Scientist: The target is the 13 kDa ribonucleoprotein-associated protein of the Colletotrichum destructivum species complex, and the binder is an antibody Fv.

Target sequence: MSDTLVAQIPQSFHHESQEVPGQSYPEPKPAALSDDLGNELYELLLLAFDQDQAVEGTTKVYEAVSNGEAELVVCAADVVRDFALDHVPALCESHGVLHVFVPSRYVLGQRCGFDYSISAATITSHEDSDLAAAINELKEKLQENQSRM

Starting Fv: VH: EVQLQESGPSLVKPSQTLSLTCSVTGDSVTRLRLSWIRKFPGNKLEYMGYIDGDGYTEYHPSLKSRISITRDTSKNQYYLQLNSVTTEDTATYYCASLRRDVWGAGTTVTVSS VL: DIVLTQSPATLSVTPGDSVSLSCRASQSVSILLHWYQQKSHESPRLLIKYASQSVSGIPSRFSGSGSGTDFTLSINSVETEDFGMYFCQQSFTLIPTFGGGTKLEIK

A model of the two together, with the target as the first chain:
């Protein structure tokens, strides 16, 4: 394996404290989502996973953003000491990809229909997606929400 | 194809610990969320708790002080322990993978002196 | 702590009738509401997932509708094999809850 950063990022379970989550530079703070807006997000994620238009897991999300395939990124705020996840917000900003935080990786996993928790998920780009209008509408609502913060 | 089978005692005395096993074939306990669900006399279902593929557990608040759900990855089995049982714990106990719609056959446990 | 209230508690019908079973949640559960059937001496069986999605192997006479707090399971032209208990279950919270059930019985 010649890939160094992505392939060698440790698994996110209870990982070591040797790395400082968040840099000394300003970190994005989780935006507050109303219950209604959060539920719209989870519903869209569920539909996207059902149609194979989403991926889960910090590594897959990082790759999707890097490759220009990510439409909307969701990160769980209760994950600590995940080196790859700590860098996802900055990667999203550098690629012009909207990202939001949700409070619980366990809820995120359950709402997406998984038998396990997930630290991050993304809706991916598809040329002929039935979800395109819903994705764009939600992105506008999320962007407006972040502007008020 | 995932298959689930409960085993354990059919009779437990009050104040003792109820211990049940759920044996799994067709997939690994490290990839499944396994739920314990019981049906009381009168056909009422109660979701007791789960253990997910990461080993995280969550329990029904009314049971939290006396329930334990664990697994053994080498035996590919799940376990339920319910401490300090009373006659109110008399029920049919199921292990289930709800996302897969796979249920064990259930095991009836009577708590009686 | 989301309470699911099913009504009616018992529904007596003749084979061939069409029926609707109600499940109402104490707060919104979005579309995260599922329907199960349990016949005597059997384990529960999933009929409808995510409020209205069909499940492989389930007869098309079963359908679901609703979102938020009000959900309906419809059985078009009940057959003799359909008699038994019906439960709704929400997966909105980490610990799901079940409704109290509706017994579908022969008139």
């Amino acid at each position: 394996m010649s890939d160094t950063l992505v392939a060698q990022i440790p698994q996110s379970f209870h990982h070591e404290s040797q790395e400082v989550p968040g840099q000394s530079y300003p970190e994005p703070k989780p935006a507050a989502l109303s219950d209604d807006l959060g539920n719209e997000l989870y519903e869209l994620l569920l539909l996207a996973f059902d149609q194979d238009q989403a991926v889960e897991g910090t590594t897959k999300v990082y790759e999707a953003v890097s490759n220009g395939e990510a439409e909307l990124v969701v990160c769980a705020a209760d994950v600590v000491r995940d080196f790859a996840l700590d860098h996802v917000p900055a990667l999203c900003e550098s690629h012009g990809v909207l990202h939001v935080f949700v409070p619980s990786r366990y809820v995120l996993g359950q709402r997406c229909g998984f038998d396990y928790s997930i630290s991050a998920a993304t809706i991916t780009s598809h040329e002929d997606s039935d979800l395109a209008a819903a994705i764009n509408e939600l992105k506008e609502k999320l962007q407006e929400n972040q502007s008020r913060m | 194809e995932v298959q689930l089978q409960e085993s354990g005692p059919s009779l437990v005395k009050p104040s003792q610990t109820l211990s049940l096993t759920c044996s799994v074939t067709g997939d690994s306990v490290t990839r499944l969320r396994l739920s314990w669900i019981r049906k009381f006399p009168g056909n009422k279902l109660e979701y007791m708790g789960y253990i997910d593929g990461d080993g995280y557990t969550e329990y029904h608040p009314s049971l939290k002080s006396r329930i334990s759900i664990t697994r053994d990855t080498s035996k590919n089995q799940y376990y339920l322990q319910l401490n300090s049982v009373t006659t109110e714990d008399t029920a049919t106990y199921y292990c289930a993978s709800l996302r897969r719609d796979v249920w064990g056959a259930g095991t009836t446990v009577t708590v009686s002196s | 702590d989301i309470v699911l209230t099913q009504s009616p508690a018992t529904l007596s019908v003749t084979p061939g009738d069409s029926v609707s079973l109600s499940c109402r949640a104490s707060q919104s559960v979005s579309i995260l509401l599922h329907w199960y059937q349990q016949k005597s001496h059997e384990s529960p069986r999933l009929l409808i997932k995510y409020a209205s999605q069909s499940v492989s192997g389930i007869p098309s006479r079963f359908s679901g509708s609703g979102s938020g707090t009000d959900f309906t399971l419809s059985i078009n032209s009940v057959e003799t094999e359909d008699f038994g208990m019906y439960f709704c279950q929400q997966s909105f919270t980490l610990i799901p809850t079940f409704g109290g059930g509706t017994k579908l019985e022969i008139k």

Where does the Fv sit?

Colleague: On helical residues including N39, E43, L46, Y106, V107, Q110 and R111, mostly through VL, and on the loop from G113 to S117 through VH. Numbering runs sequentially along each chain. Every structure and binding effect here is computed, not measured.

Scientist: The first design combines VH R31H in CDR-H1 with VH G53V in CDR-H2. Both original residues only graze target D115. Does predicted binding rise?

Colleague: No, it falls. H31 finds no lasting contact, while V53 rests against target Y116. Neighbouring VH D54 trades a hydrogen bond to target S117 for one to Y106 and a salt bridge with R105. Valine may crowd the loop, but neither replacement is tested alone.

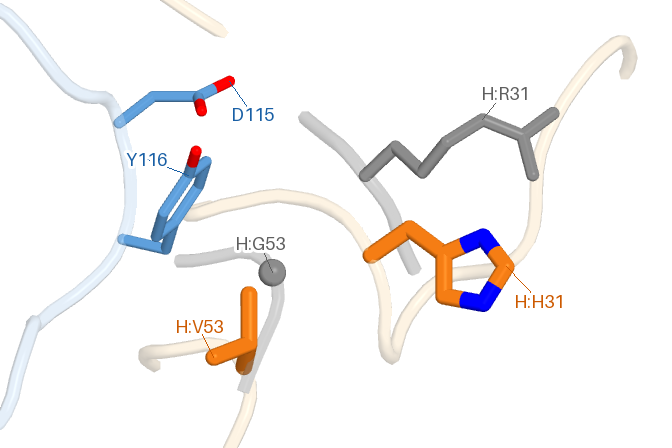
VH R31H and G53V near target D115 and Y116, with old side chains gray, new ones orange and target residues blue. Dashes in these pictures mark polar contacts in a single prediction; a bond that most other predictions lack is treated as absent in the text.

Scientist: VL F92, in CDR-L3, lies against target N39 and R111, and its backbone hydrogen-bonds to R111. Is VL F92L a stronger predicted binder than the baseline?

Colleague: No, weaker. Leucine hardly reaches either residue, and the hydrogen bonds from VH R33 and VL S91 to target Q110 disappear. The smaller side chain probably supports this patch less well in these surroundings.

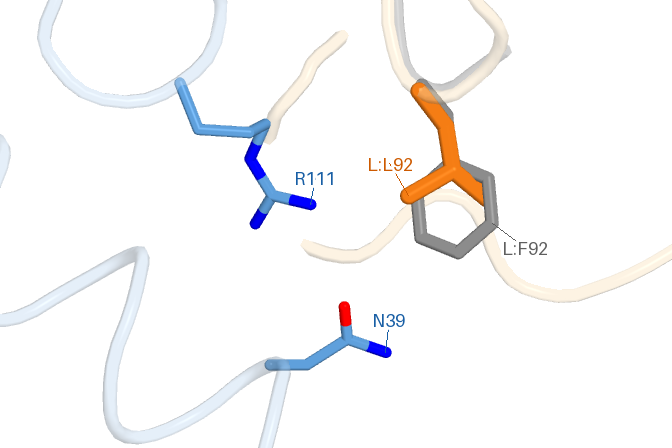
VL F92L beside target N39 and R111, with the old binder overlaid on the new pose.

Scientist: VH R99, in CDR-H3, covers target G113, F114 and D115 and hydrogen-bonds to the G113 backbone. Does VH R99Y do anything to binding?

Colleague: Yes, it is predicted to strengthen it, and this becomes the baseline. Tyrosine covers the same residues without that bond, and VH D54 also loses a hydrogen bond to target S117. A flat, fairly rigid ring may simply fit the loop better than flexible arginine.

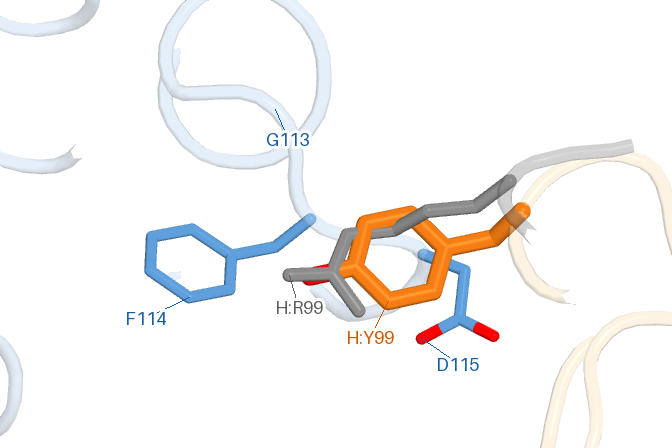
VH R99Y with target G113, F114 and D115.

Scientist: VH R33, in CDR-H1, hydrogen-bonds to target Q110 and leans on D115, while VL F92 meets N39 and R111. Does VH R33D with VL F92L make the binder less effective?

Colleague: Yes, far less effective in the prediction, and the Fv docks differently. D33 still bonds to Q110, while L92 touches target E40 and bonds to N39 through its backbone. An acid near D115 is plausibly unwelcome, but F92L carries its own earlier penalty, so the blame can't be divided.

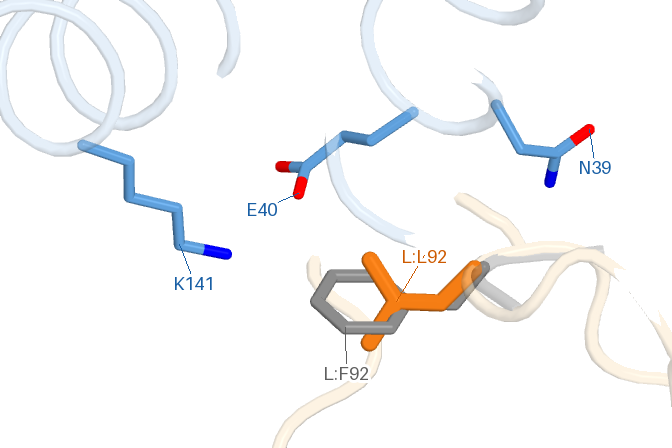
VL F92L with target N39, E40 and K141, the old binder overlaid on the new pose.

Scientist: Take VH R33E with VL L94E. R33 meets target Q110 and D115, and L94, in CDR-L3, nestles against Y106, V107 and Q110. Does predicted binding go up?

Colleague: No, it drops steeply, and no reliable arrangement of the complex emerges. Charge repulsion from D115 and the loss of a hydrophobic contact are both possible causes, which this pair can't separate.

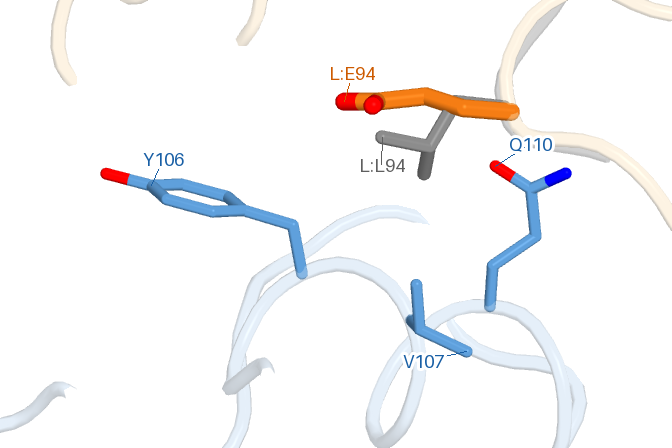
VL L94E overlaid on the earlier pose, beside target Y106, V107 and Q110.

Scientist: VL F92Y adds a hydroxyl to the ring lying against target N39 and R111. Is that a stronger binder than the baseline?

Colleague: No, it is predicted to be weaker. Tyrosine keeps its contact and backbone bond with R111, and now hydrogen-bonds to N39 in place of resting on it. Those contacts don't explain the decline.

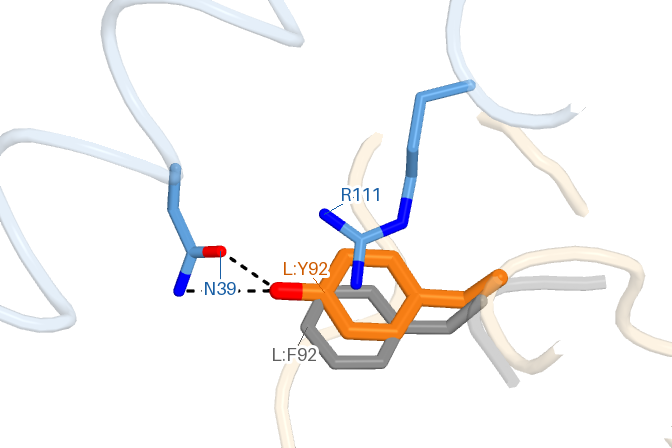
VL F92Y with target N39 and R111.

Scientist: VL S91, in CDR-L3, makes a backbone hydrogen bond to target Q110. Does VL S91P affect binding at all?

Colleague: Yes, it greatly weakens predicted binding, leaving no trustworthy placement. Proline restricts the backbone and lacks an amide hydrogen, so it probably distorts the stretch that holds Q110.

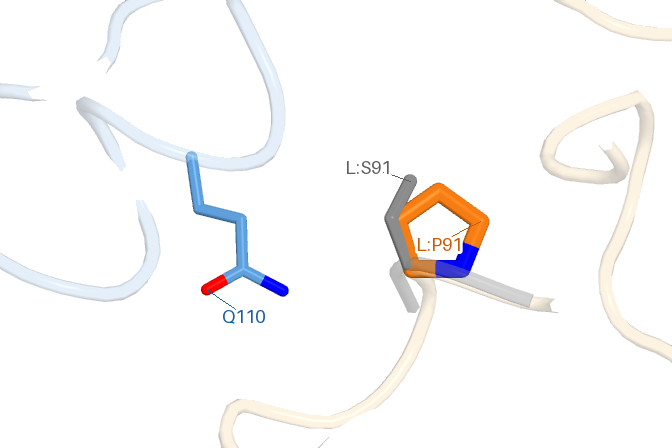
VL S91P near target Q110.

Scientist: Does VH R33K, replacing the arginine that bonds to target Q110 and touches D115, make the binder less effective?

Colleague: No, more effective by prediction, so K33 joins Y99 in the baseline. Lysine makes the same contacts and keeps the positive charge. Its smaller tip may fit more easily, though the contacts themselves show no reason for the gain.

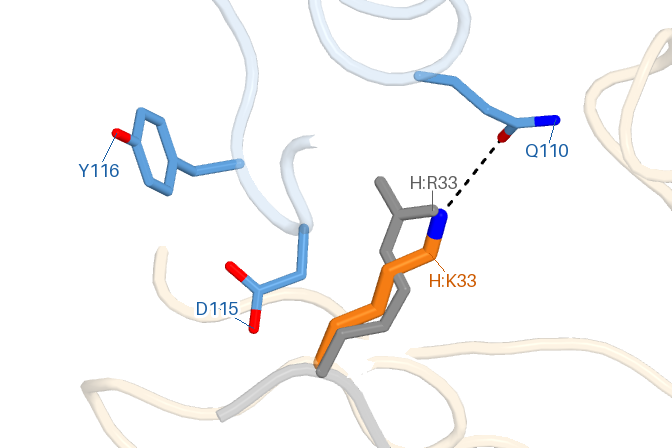
VH R33K with target Q110, D115 and Y116.

Scientist: VH K33P replaces that lysine, with its bond to target Q110 and contact with D115. Does predicted binding rise?

Colleague: No, it falls sharply, and the Fv can't be placed with any certainty. Proline has neither the charge nor a side-chain hydrogen-bond donor, and it may also strain CDR-H1.

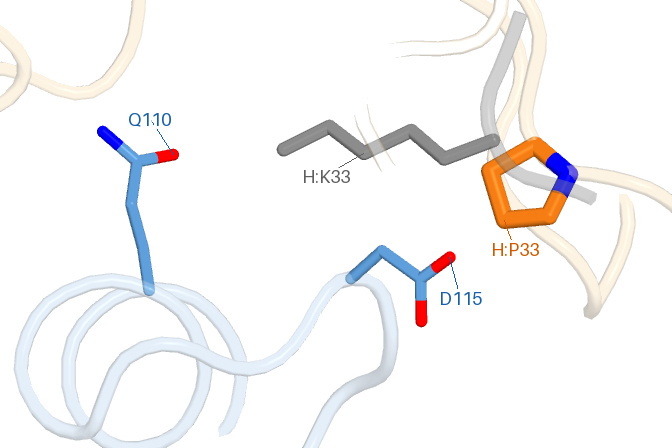
VH K33P overlaid on the earlier pose, beside target Q110 and D115.

Scientist: VH Y99 lies over target G113, F114 and D115. Is VH Y99D a stronger binder than the baseline?

Colleague: No, far weaker as modelled. Aspartate gives up G113 and F114 and sits next to the like charge of D115. VH R100 gains a salt bridge with D115, but that apparently can't offset the repulsion and lost coverage.

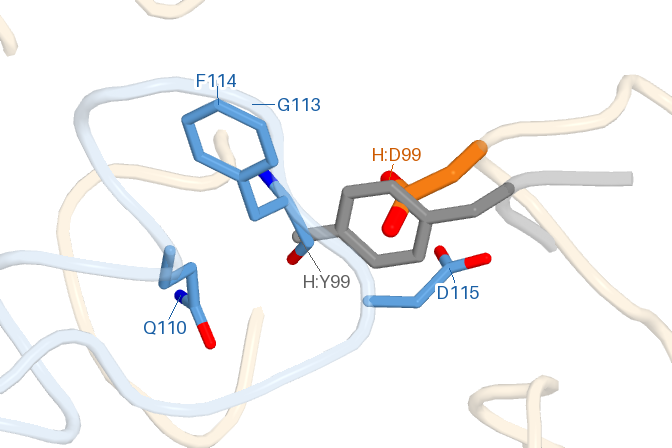
VH Y99D with target Q110, G113, F114 and D115.

Scientist: What about VL L94E alone, where leucine meets target Y106, V107 and Q110? Does it change binding?

Colleague: Yes, predicted binding weakens severely, with no dependable docking. So this replacement is damaging even without VH R33E, probably because a carboxylate is costly to bury against tyrosine and valine.

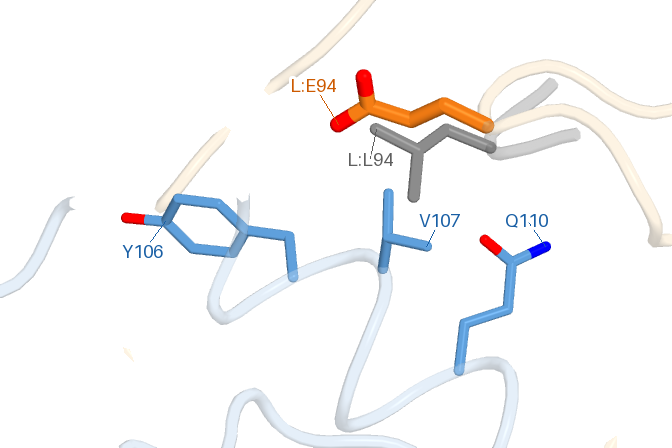
VL L94E with target Y106, V107 and Q110.

Scientist: VL L32, in CDR-L1, only brushes target L46 and R111, while VL F92 lies against N39 and R111. Does VL L32Y with F92Y make the binder less effective?

Colleague: No, it is predicted to be more effective, and both enter the baseline. Y32 rests on R111 and hydrogen-bonds to the backbones of target Y42 and R111. Y92 touches N39 and R111 and bonds to both. VL I31 loses contact with L46, but VH gains a backbone bond from G53 to target D115, a bond from D54 to S117, and the R100 salt bridge with D115.

Since F92Y alone lowered predicted binding, Y32 probably drives the gain by reaching backbone groups leucine can't bond to. It is never tested alone, though, and the tyrosines may cooperate.

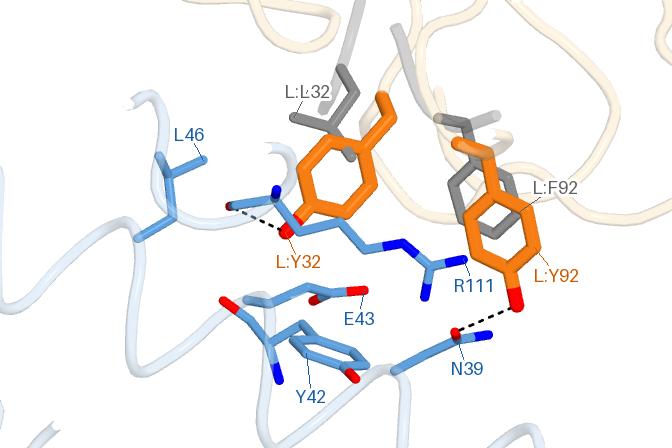
VL L32Y and F92Y with target N39, Y42, E43, L46 and R111.

Scientist: VL L94D puts a shorter acid in place of the leucine against target Y106, V107 and Q110. Does predicted binding rise?

Colleague: No, it falls a long way. The Fv shifts, and D94 leaves that patch for target F13. VH K33, G53 and D54 lose hydrogen bonds to Q110, D115 and S117 respectively, although VL I31 regains L46. As with glutamate, the likely trouble is charge on a largely nonpolar patch.

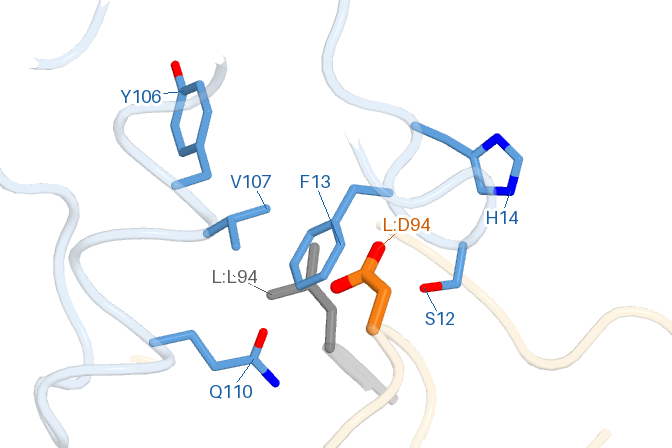
VL L94D with target F13, Y106, V107 and Q110.

Scientist: VL I31, in CDR-L1, touches target E43, and VL Y92 contacts and bonds to N39 and R111. Is VL I31L with Y92L a stronger binder than the baseline?

Colleague: No, about equivalent in the prediction, so the baseline stays. L31 touches both E43 and L47, and VL Y32 picks up L46. L92 keeps R111 but lets go of N39, and the recently gained bonds from VH G53, D54 and R100 disappear. Added hydrophobic contact may balance those losses, and Y32 may make a ring at position 92 less necessary.

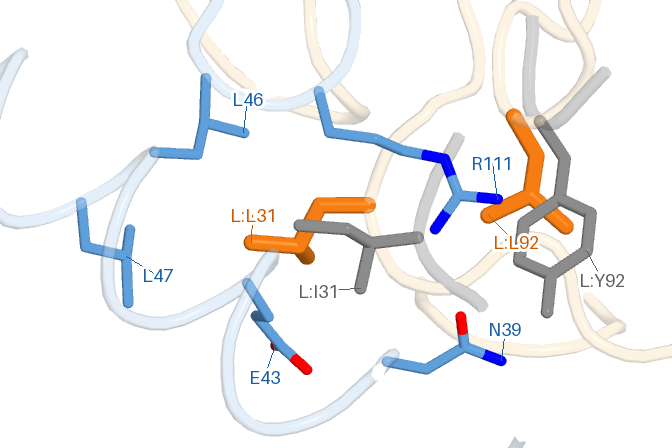
VL I31L and Y92L with target N39, E43, L46, L47 and R111.

Scientist: Which design comes out best overall?

Colleague: The one with VH R33K and R99Y plus VL L32Y and F92Y. It is predicted to bind far better than the start, with a confidently modelled interface.

Its sequence: VH: EVQLQESGPSLVKPSQTLSLTCSVTGDSVTRLKLSWIRKFPGNKLEYMGYIDGDGYTEYHPSLKSRISITRDTSKNQYYLQLNSVTTEDTATYYCASLYRDVWGAGTTVTVSS VL: DIVLTQSPATLSVTPGDSVSLSCRASQSVSIYLHWYQQKSHESPRLLIKYASQSVSGIPSRFSGSGSGTDFTLSINSVETEDFGMYFCQQSYTLIPTFGGGTKLEIK

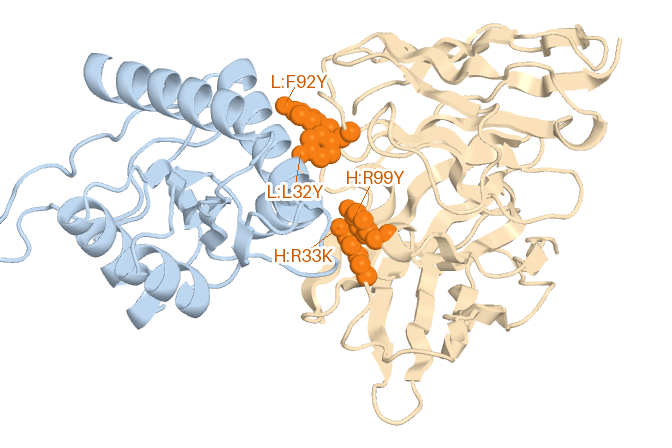
The whole final complex, with the target pale blue, the binder pale orange and side chains that differ from the start as orange spheres.

Scientist: So what does this target want from a binder?

Colleague: Around target Q110 and D115, the predictions favor a positive hydrogen-bond donor at VH 33, lysine over arginine, and tyrosine at VH 99 to cover the loop. Against target Y106 and V107, they favor keeping hydrophobic leucine at VL 94, with the backbone of VL S91 and T93 free to bond to Q110. Around target R111, they favor tyrosines at VL 32 and 92 together, although leucine at 92 is tolerated alongside L31 and Y32.

They argue against acids at VL 94 and VH 99, and probably at VH 33, where acids appear only in pairs of replacements. They also disfavor proline at VH 33 or VL 91.